# Antibody variants against a Salvia hispanica SUMO2-like protein

The target was small ubiquitin-related modifier 2-like from Salvia hispanica, possibly a single domain of it.

Target sequence: MADAKIEISFKNQAGEQMYVRVKVSTEIKRLLKSYCIQKHLEYGTVDFYLEGIRVPRIGTIGQAGLKDDDIIDVVAPVFGGGPSNPSC

Starting Fv, numbered sequentially along each chain: VH: EVQLVESGGGLIQPGGSLRLSCAASGFRISGYDISWVRQAPGKGLEWVSVIYPDGSTYYADSVKGRFTISRDNSKNTLYLQMSSLRAEDTAVYYCAREVLAALLYWGQGTMVTVSS VL: DIQMTQSPFTLSASVGDRVTITCRASQSISHFLNWYQQKPGKAPKLLIYAGSLRPSGVPSRFSGSESGTDFTLTISSLQPEDFATYYCQQNYSTPLTFGQGTKVEIK

In silico complex, binder last:
């Protein structure tokens, strides 16, 4: 099967977007873990939503039904007593 | 805000034709899997047709050759062209948009009655 | 075509009861099974997707599970607003098929 690619983004609570171009054959768990590693987040503590529903963590990006230009909302815990920001 | 609004239902004689519309707002219709689902009075849900972002279309056997799903991306509107209508096509027709392989957003439905 | 056999067709229950509805696929559909709730005169509402996941706003008393081709919707403690009709639906392949529905009624 040809490895079609799509571009999606992750949008955190502060409104920052990180764009990723991925093959539809990529395992979605690998994509989500990669985001967490890059953002210094613990994978098990982060939730990922698309249009208010939780992104499944099994299967490939194509099997999960992710589409080109989808924006995945990232909900992560706030650690420590750092200064307030708009994402809180 | 994602909304879907069906229109174009009404009373039609058997053998007649009718076009249903589904006006979408809050998203571009061309980017998503959108289905027509119908429900005869007092009966269950029946999937009718789907259109995919790449333009491919699929139909239930009960409507193949009689119904055509289409869209007009400039009007952000989905259509169901129905022809050779039969009494068993009497139903409320919903359009519904998929998110993550599930029909998350539904319109209110439009009623089609096929009766002499 | 994939047939979805839903049971029971009608279920009488009291508030507080544990309710179980079963849906069987005629072949393997992996996790591509959704559950919808429908009240009279209303459009269906997504209740469970991917076999077991809940959308935002769906109460935790609703759960989905699977074993092979058998899928189960459970309502752990039935509430007055849960009297409705429930449908399973496979989204593994077209034609996308619904079960026949289960009407949950007040006993």
């Amino acid at each position: 099967m040809a490895d079609a690619k799509i571009e999606i983004s992750f949008k955190n609570q502060a409104g920052e977007q990180m764009y990723v171009r991925v093959k539809v054959s990529t395992e979605i768990k690998r994509l989500l873990k990669s985001y967490c590693i890059q953002k210094h987040l613990e994978y098990g503590t982060v939730d990922f939503y698309l249009e208010g529903i939780r992104v499944p963590r099994i299967g490939t990006i194509g099997q999960a039904g992710l589409k080109d230009d989808d924006i995945i909302d990232v909900v992560a815990p706030v650690f420590g007593g750092g200064p307030s920001n708009p994402s809180c | 805000e994602v909304q879907l609004v069906e229109s174009g239902g009404g009373l039609i004689q058997p053998g007649g034709s009718l076009r249903l519309s589904c006006a979408a707002s809050g998203f571009r219709i061309s980017g998503y899997d959108i289905s027509w689902v119908r429900q005869a009075p007092g009966k269950g849900l029946e999937w009718v047709s789907v259109i995919y972002p790449d333009g491919s279309t699929y139909y239930a056997d009960s409507v193949k050759g009689r119904f055509t799903i289409s869209r007009d991306n400039s009007k952000n509107t989905l259509y169901l062209q129905m022809s050779s209508l039969r009494a068993e096509d009497t139903a409320v027709y919903y359009c519904a948009r998929e998110v993550l392989a599930a029909l998350l957003y539904w319109g209110q439905g439009t009623m089609v009655t096929v009766s002499s | 075509d994939i047939q979805m056999t839903q049971s029971p067709f009608t279920l009488s229950a009291s508030v507080g009861d544990r309710v179980t509805i079963t849906c069987r696929a005629s072949q393997s559909i992996s996790h591509f099974l959704n559950w919808y709730q429908q009240k009279p005169g209303k459009a269906p509402k997504l209740l469970i997707y991917a076999g077991s996941l809940r959308p935002s706003g769906v109460p935790s008393r609703f759960s989905g599970s699977e074993s092979g081709t058998d899928f189960t919707l459970t309502i752990s403690s039935l509430q007055p607003e849960d009297f409705a009709t429930y449908y399973c639906q496979q989204n593994y392949s077209t034609p996308l098929t619904f079960g026949q529905g289960t009407k949950v009624e007040i006993k």

All structures and effects described here came from computation, and none was measured experimentally.

## Heavy p.Tyr32Met + p.Val99Phe + p.Leu100Val + p.Tyr105Asn

This mutant was expected to be a weaker binder than the starting design. Heavy Val99 and Leu100 had covered a hydrophobic patch around target Leu50 and Ile53, while heavy Tyr105 hydrogen-bonded to target Glu51 and heavy Tyr32 grazed it. The mutant could not be placed reliably, and no single swap could be blamed.

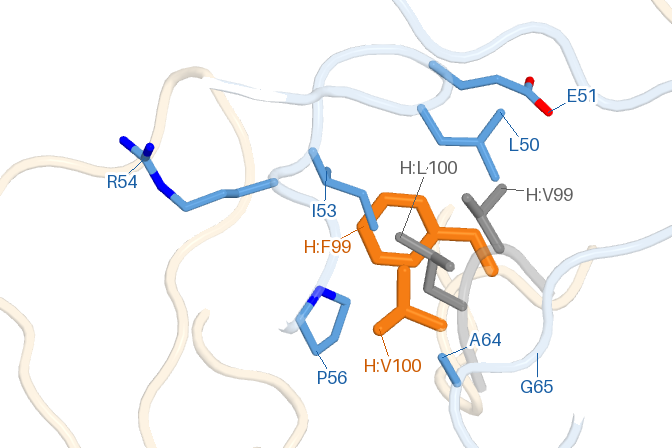
Heavy p.Leu100Val and p.Val99Phe are overlaid on the earlier pose near target Leu50, Glu51 and Ile53, with old side chains gray, new ones orange and the target blue. Only one of the repeated predictions is pictured each time, with dashes for its possible hydrogen bonds; a bond that most other predictions lack is treated as absent in the text.

## Heavy p.Leu104Arg + p.Tyr105Ser

The calculation disfavored this pair, and its pose was uncertain. Heavy Leu104 had rested on target Ile53, an unlikely partner for a charged arginine, and serine probably lacked the reach of heavy Tyr105 toward target Glu51.

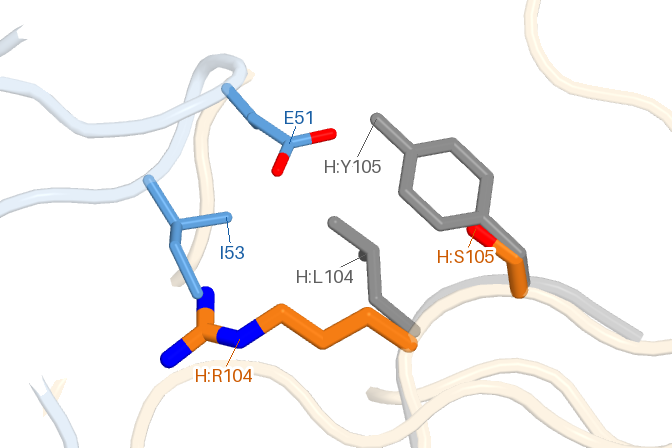
Heavy p.Leu104Arg and p.Tyr105Ser are laid onto the earlier pose beside target Glu51 and Ile53.

## Light p.Tyr92Phe

Removing this hydroxyl was expected to hurt. Light Tyr92 had no steady hold on the target and the mutant gave no dependable pose, so the contacts offered no explanation.

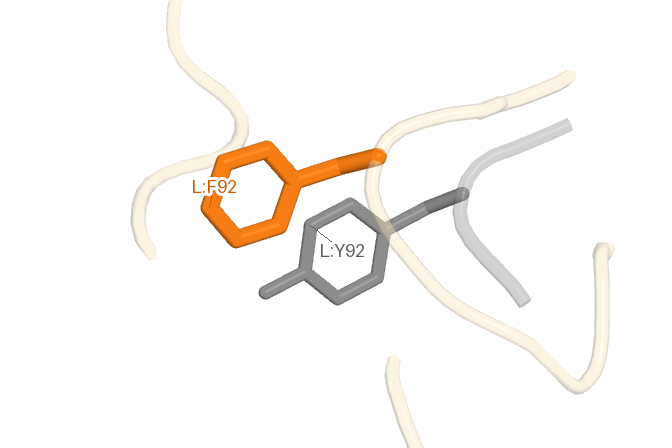
Light p.Tyr92Phe is shown with no target residue close enough to draw.

## Heavy p.Gly31Ser

The predicted effect was negative. Heavy Gly31 had only brushed target Lys67, and the serine version could not be positioned with confidence. The loop may have needed glycine's backbone freedom.

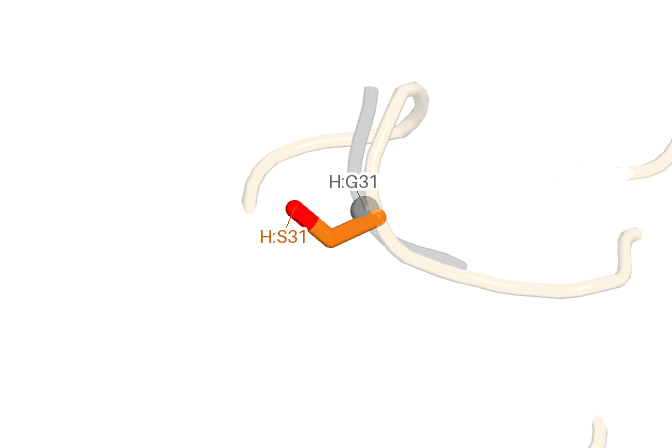
Heavy p.Gly31Ser is shown with no target residue in drawing range.

## Heavy p.Pro53Ala

The calculation favored this swap, and the mutant became the incumbent. Neither proline nor alanine touched the target consistently, so any benefit was presumably indirect, perhaps through a less constrained CDR-H2.

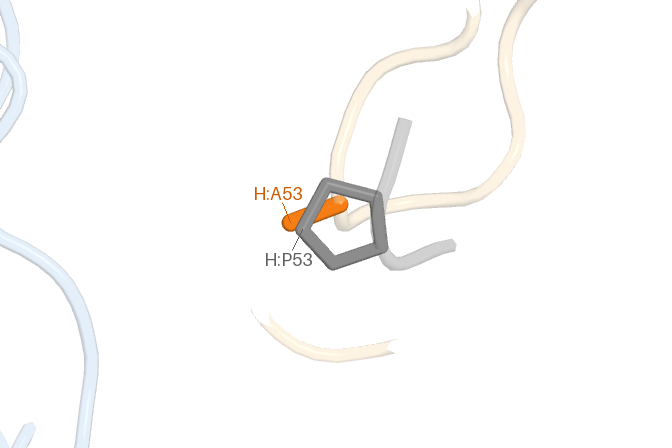
Heavy p.Pro53Ala appears without any nearby target residue.

## Heavy p.Tyr105Val

This mutant was expected to be a much weaker binder than the incumbent. Valine could offer neither the ring of heavy Tyr105 nor its hydrogen bond to target Glu51, and no reliable pose emerged. Either loss could have mattered.

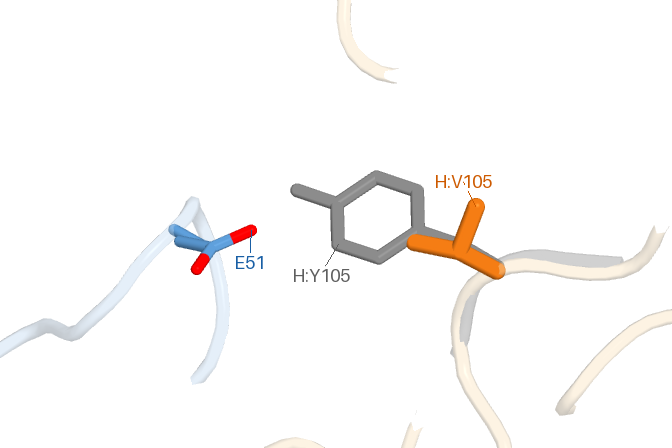
Heavy p.Tyr105Val is shown beside target Glu51.

## Heavy p.Ala101Leu

The larger side chain was expected to hurt. Heavy Ala101 had lain lightly against the target's helical Gln63 and Ala64. Leucine may have crowded that spot, although its pose was too uncertain to tell.

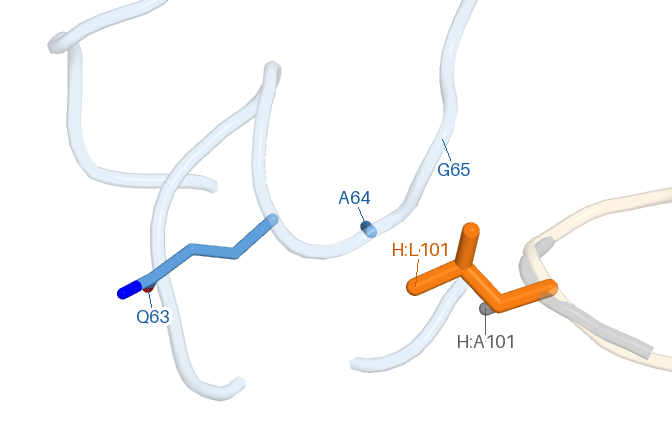
Heavy p.Ala101Leu is shown with target Gln63, Ala64 and Gly65.

## Heavy p.Tyr105Lys + light p.Phe32Gln

Together these swaps had a negative predicted effect. Heavy Tyr105 had bonded to target Glu51, and light Phe32 had leaned on target Gln63. Lysine could in principle pair with the glutamate, but with both rings gone the model settled on no trustworthy arrangement.

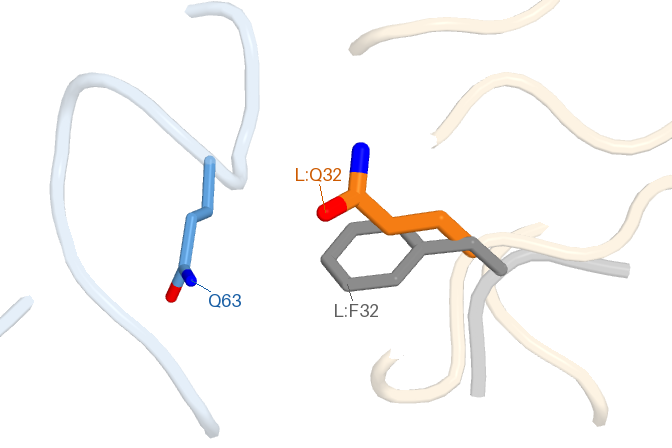
Light p.Phe32Gln is shown next to target Gln63.

## Light p.His31Gly

This mutant was expected to be a much stronger binder and took over as the incumbent. Light His31 had pressed on target Ile58, which glycine scarcely reached, and light Tyr49 now gained packing on target Pro56. Removing a polar ring from beside a hydrocarbon side chain may have let the light chain seat better.

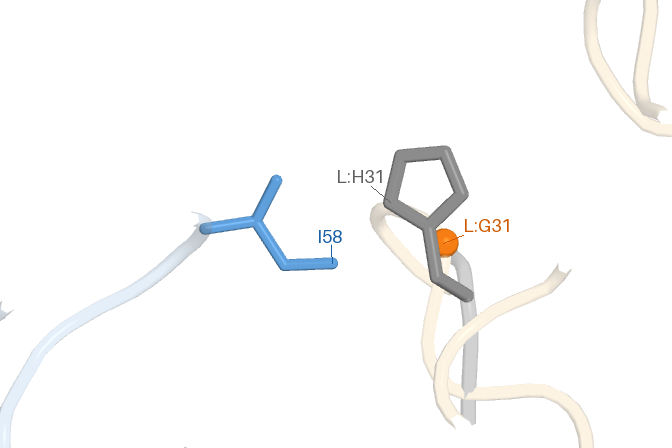
Light p.His31Gly is shown beside target Ile58.

## Heavy p.Arg97His

The calculation strongly disfavored this swap. Heavy Arg97 had formed a salt bridge with target Glu51. Histidine, shorter and mostly neutral, was unlikely to preserve it, which plausibly explained why no convincing pose remained.

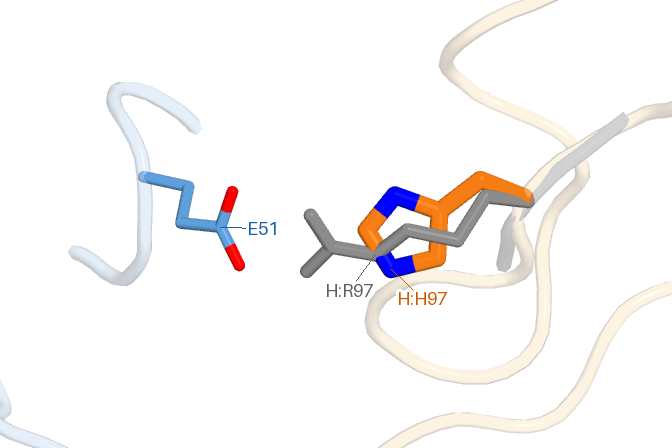
Heavy p.Arg97His is overlaid on the earlier pose with target Glu51.

## Heavy p.Leu100Phe + p.Ala101Ser + p.Tyr105Phe + light p.Gly31Trp

This combination was expected to hurt. Heavy Phe100 kept leucine's hydrophobic partners and added target Ala64, heavy Ser101 remained marginal, and light Trp31 spread over target Ile58, Gln63 and Ala64. Heavy Tyr32 gained a hydrogen bond to target Asp70, but heavy Phe105 merely packed on target Glu51, and light Ala50 lost target Pro56. Broader contact evidently did not ensure a better fit.

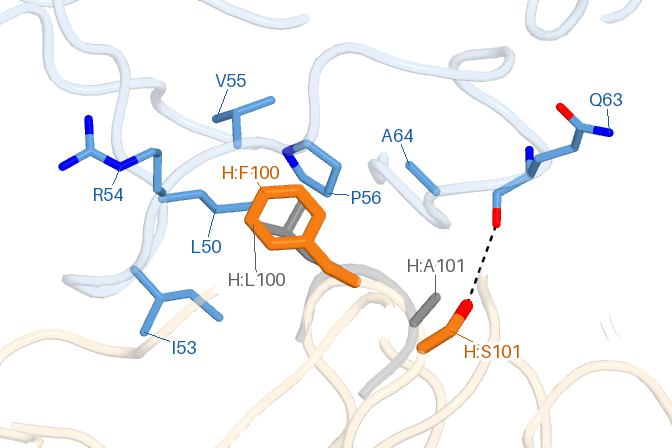
Heavy p.Leu100Phe and p.Ala101Ser are shown among target residues including Leu50, Ile53, Pro56 and Ala64.

## Light p.Tyr49Trp + p.Ser56Trp

The predicted effect was strongly negative. Light Trp49 lay along target Ile53 through Pro56 but lost tyrosine's hydrogen bond to the target Arg54 backbone. Light Trp56 bonded to the target Gly52 backbone, as serine had, though through its own main chain. Light Leu53 picked up target Arg54, while light Ala50 lost target Pro56. The paired bulky rings may have suited this loop poorly.

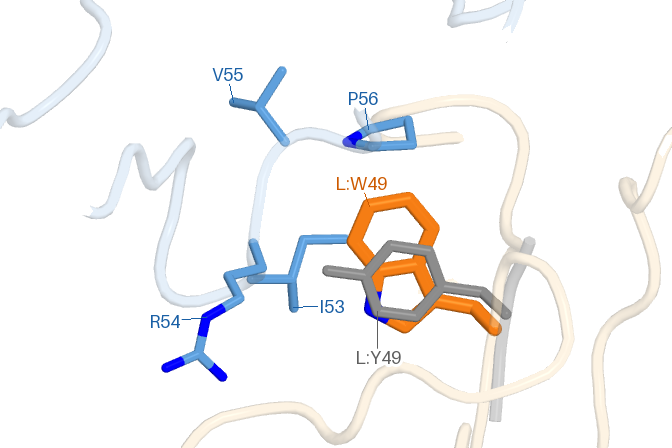
Light p.Tyr49Trp is shown against target Ile53, Arg54, Val55 and Pro56.

## Heavy p.Asp33His + p.Ala102Leu

The pair was expected to help and was carried forward. Heavy His33 packed on target Lys67 in place of aspartate's salt bridge, and the heavy Gly31 backbone gained a hydrogen bond to that lysine. Heavy Leu102 just reached target Ile53, where alanine had made no steady contact.

Heavy Leu100 and light Tyr49 both lost target Pro56, and heavy Tyr105 lost its bond to target Glu51. That bond thus appeared dispensable, suggesting that the tyrosine might also serve a structural role.

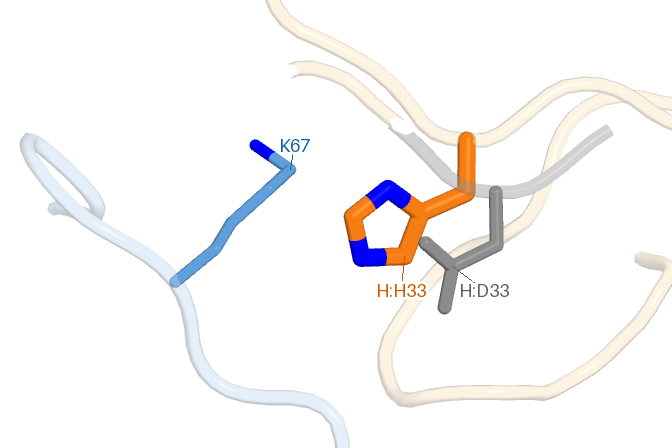
Heavy p.Asp33His is shown beside target Lys67.

## Light p.Tyr49Ile

A much weaker binder was expected from this swap. Isoleucine kept target Ile53 but gave up both the packing on target Arg54 and the hydrogen bond to its backbone. Hydrophobicity alone seemed insufficient at this framework position.

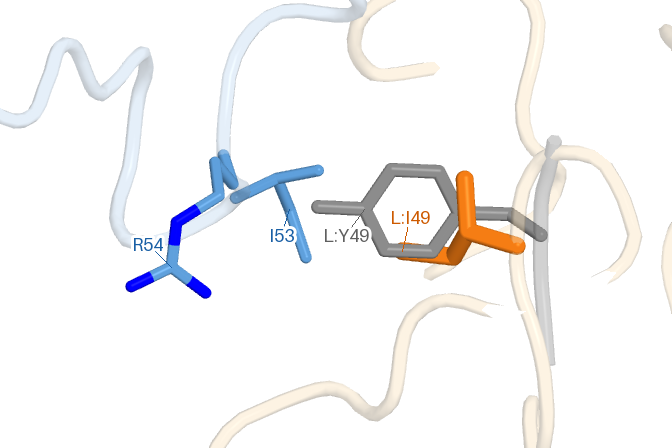
Light p.Tyr49Ile is shown with target Ile53 and Arg54.

## Heavy p.Arg28Thr + p.Tyr32Asn

Favored by the calculation, this mutant became the incumbent. Heavy position 28 had no steady target contact in either form, and heavy Asn32 only skimmed target Lys67, on which tyrosine had packed. Heavy Gly31 lost its bond to that lysine, and heavy Val99 lost target Ile53. The contacts did not account for the gain.

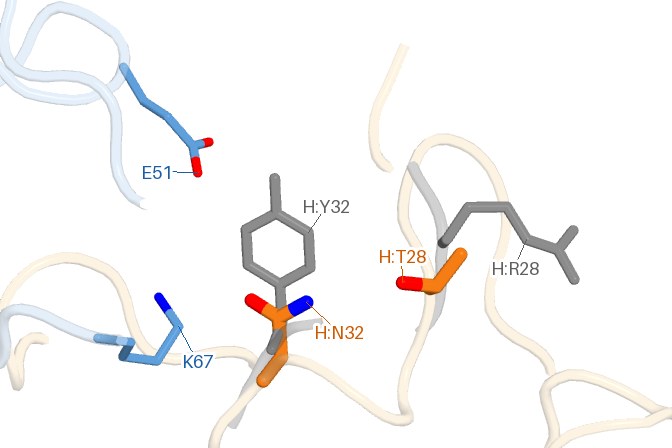
Heavy p.Tyr32Asn and p.Arg28Thr are shown with target Glu51 and Lys67.

## Heavy p.Glu98Leu + light p.Gly51Ala + p.Pro55Leu + p.Leu96Trp

The predicted effect was positive, and all these swaps were kept. Light Leu55 packed on target Ile53, which proline had only grazed, while the other altered positions stayed clear of the target. Heavy Gly31 regained its bond to target Lys67, and heavy His33 settled on target Gly65 and bonded to its backbone, though heavy Leu100 lost target Val55. Better cover of the isoleucine may have contributed, but no swap was tested alone.

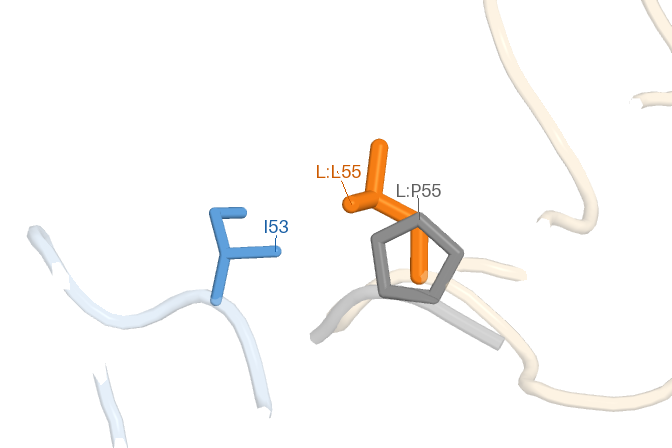
Light p.Pro55Leu is shown beside target Ile53.

## Light p.Tyr49Trp

On its own, this swap was disfavored by the calculation. Tryptophan retained target Ile53 and Pro56 and packed on target Arg54, but the hydrogen bond to that arginine's backbone vanished, and light Leu53 lost target Pro56. Every replacement of light Tyr49 had broken this bond, pointing to the hydroxyl as the likely requirement.

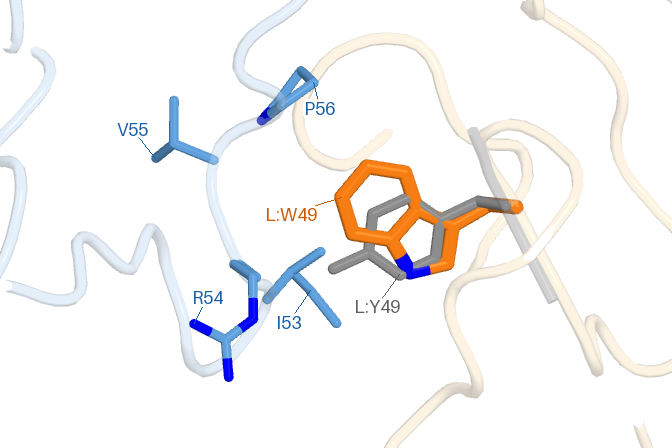
Light p.Tyr49Trp is shown along target Ile53 through Pro56.

## Heavy p.Asn32Arg + light p.Tyr92Val

These swaps were expected to hurt. Heavy position 32 traded a glancing contact with target Lys67 for one with target Glu51, without a salt bridge. Light Val92 packed on target Gln63 but lacked the backbone hydrogen bond that Tyr92 had by then acquired.

Heavy Gly31 and His33 lost their bonds to target Lys67 and Gly65, respectively. New packing by heavy Tyr52 on target Lys67, heavy Leu100 on target Val55 and light Phe32 on target Ala64 apparently did not compensate.

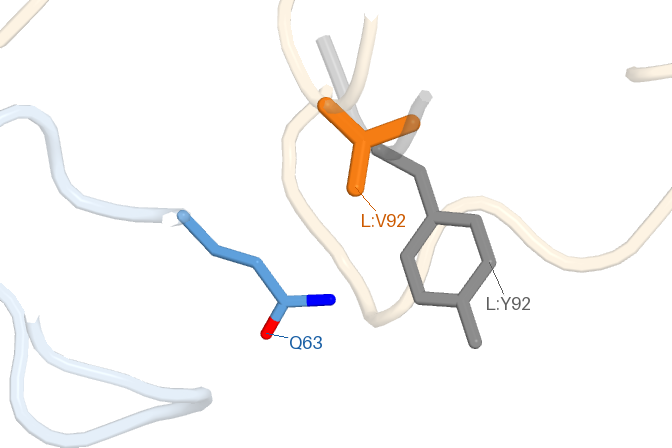
Light p.Tyr92Val is shown next to target Gln63.

## The resulting design and what the target wanted

The best design carried heavy p.Arg28Thr + p.Tyr32Asn + p.Asp33His + p.Pro53Ala + p.Glu98Leu + p.Ala102Leu and light p.His31Gly + p.Gly51Ala + p.Pro55Leu + p.Leu96Trp. It was expected to be a much stronger binder than the start, and its interface was modelled with confidence.

Final sequence: VH: EVQLVESGGGLIQPGGSLRLSCAASGFTISGNHISWVRQAPGKGLEWVSVIYADGSTYYADSVKGRFTISRDNSKNTLYLQMSSLRAEDTAVYYCARLVLALLLYWGQGTMVTVSS VL: DIQMTQSPFTLSASVGDRVTITCRASQSISGFLNWYQQKPGKAPKLLIYAASLRLSGVPSRFSGSESGTDFTLTISSLQPEDFATYYCQQNYSTPWTFGQGTKVEIK

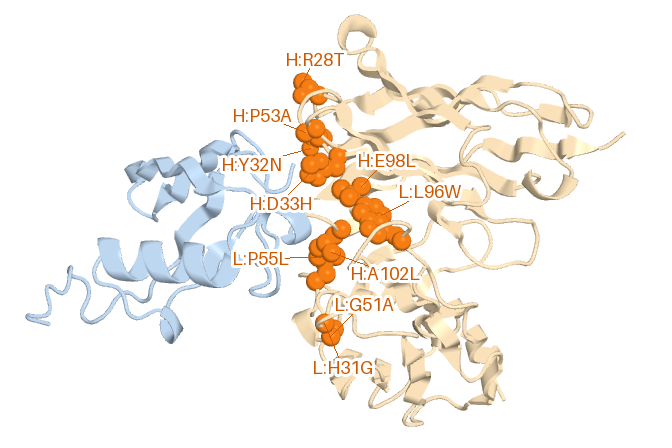
The final complex is shown with the target pale blue, the binder pale orange and side chains that differ from the start as orange spheres.

The predictions favored aliphatic cover for target Ile53, supplied by heavy Val99, Leu100 and Leu104 and light Leu55. Heavy Leu100 also reached target Leu50 and Leu66, light Leu53 met target Pro56, and the ring of light Phe32 lay on target Ile58, Gly59 and Gln63.

The best-supported polar anchors were heavy Arg97, salt-bridged to target Glu51, and light Tyr49, bonded to the target Arg54 backbone. Target Lys67 did not seem to need an acidic partner: heavy His33 and Ala53 packed on it, and the heavy Gly31 backbone bonded to it. Further hydrogen bonds joined heavy His33 to the target Gly65 backbone, the heavy Ala101 backbone to that of target Ala64, and the light Tyr92 backbone to target Gln63.

The calculations preferred glycine at position 31 of both chains, alanine at heavy 53 and 101, and tyrosine at heavy 105 and light 92. They argued against replacing either polar anchor, and against adding bulky rings that widened contact at the expense of hydrogen bonds.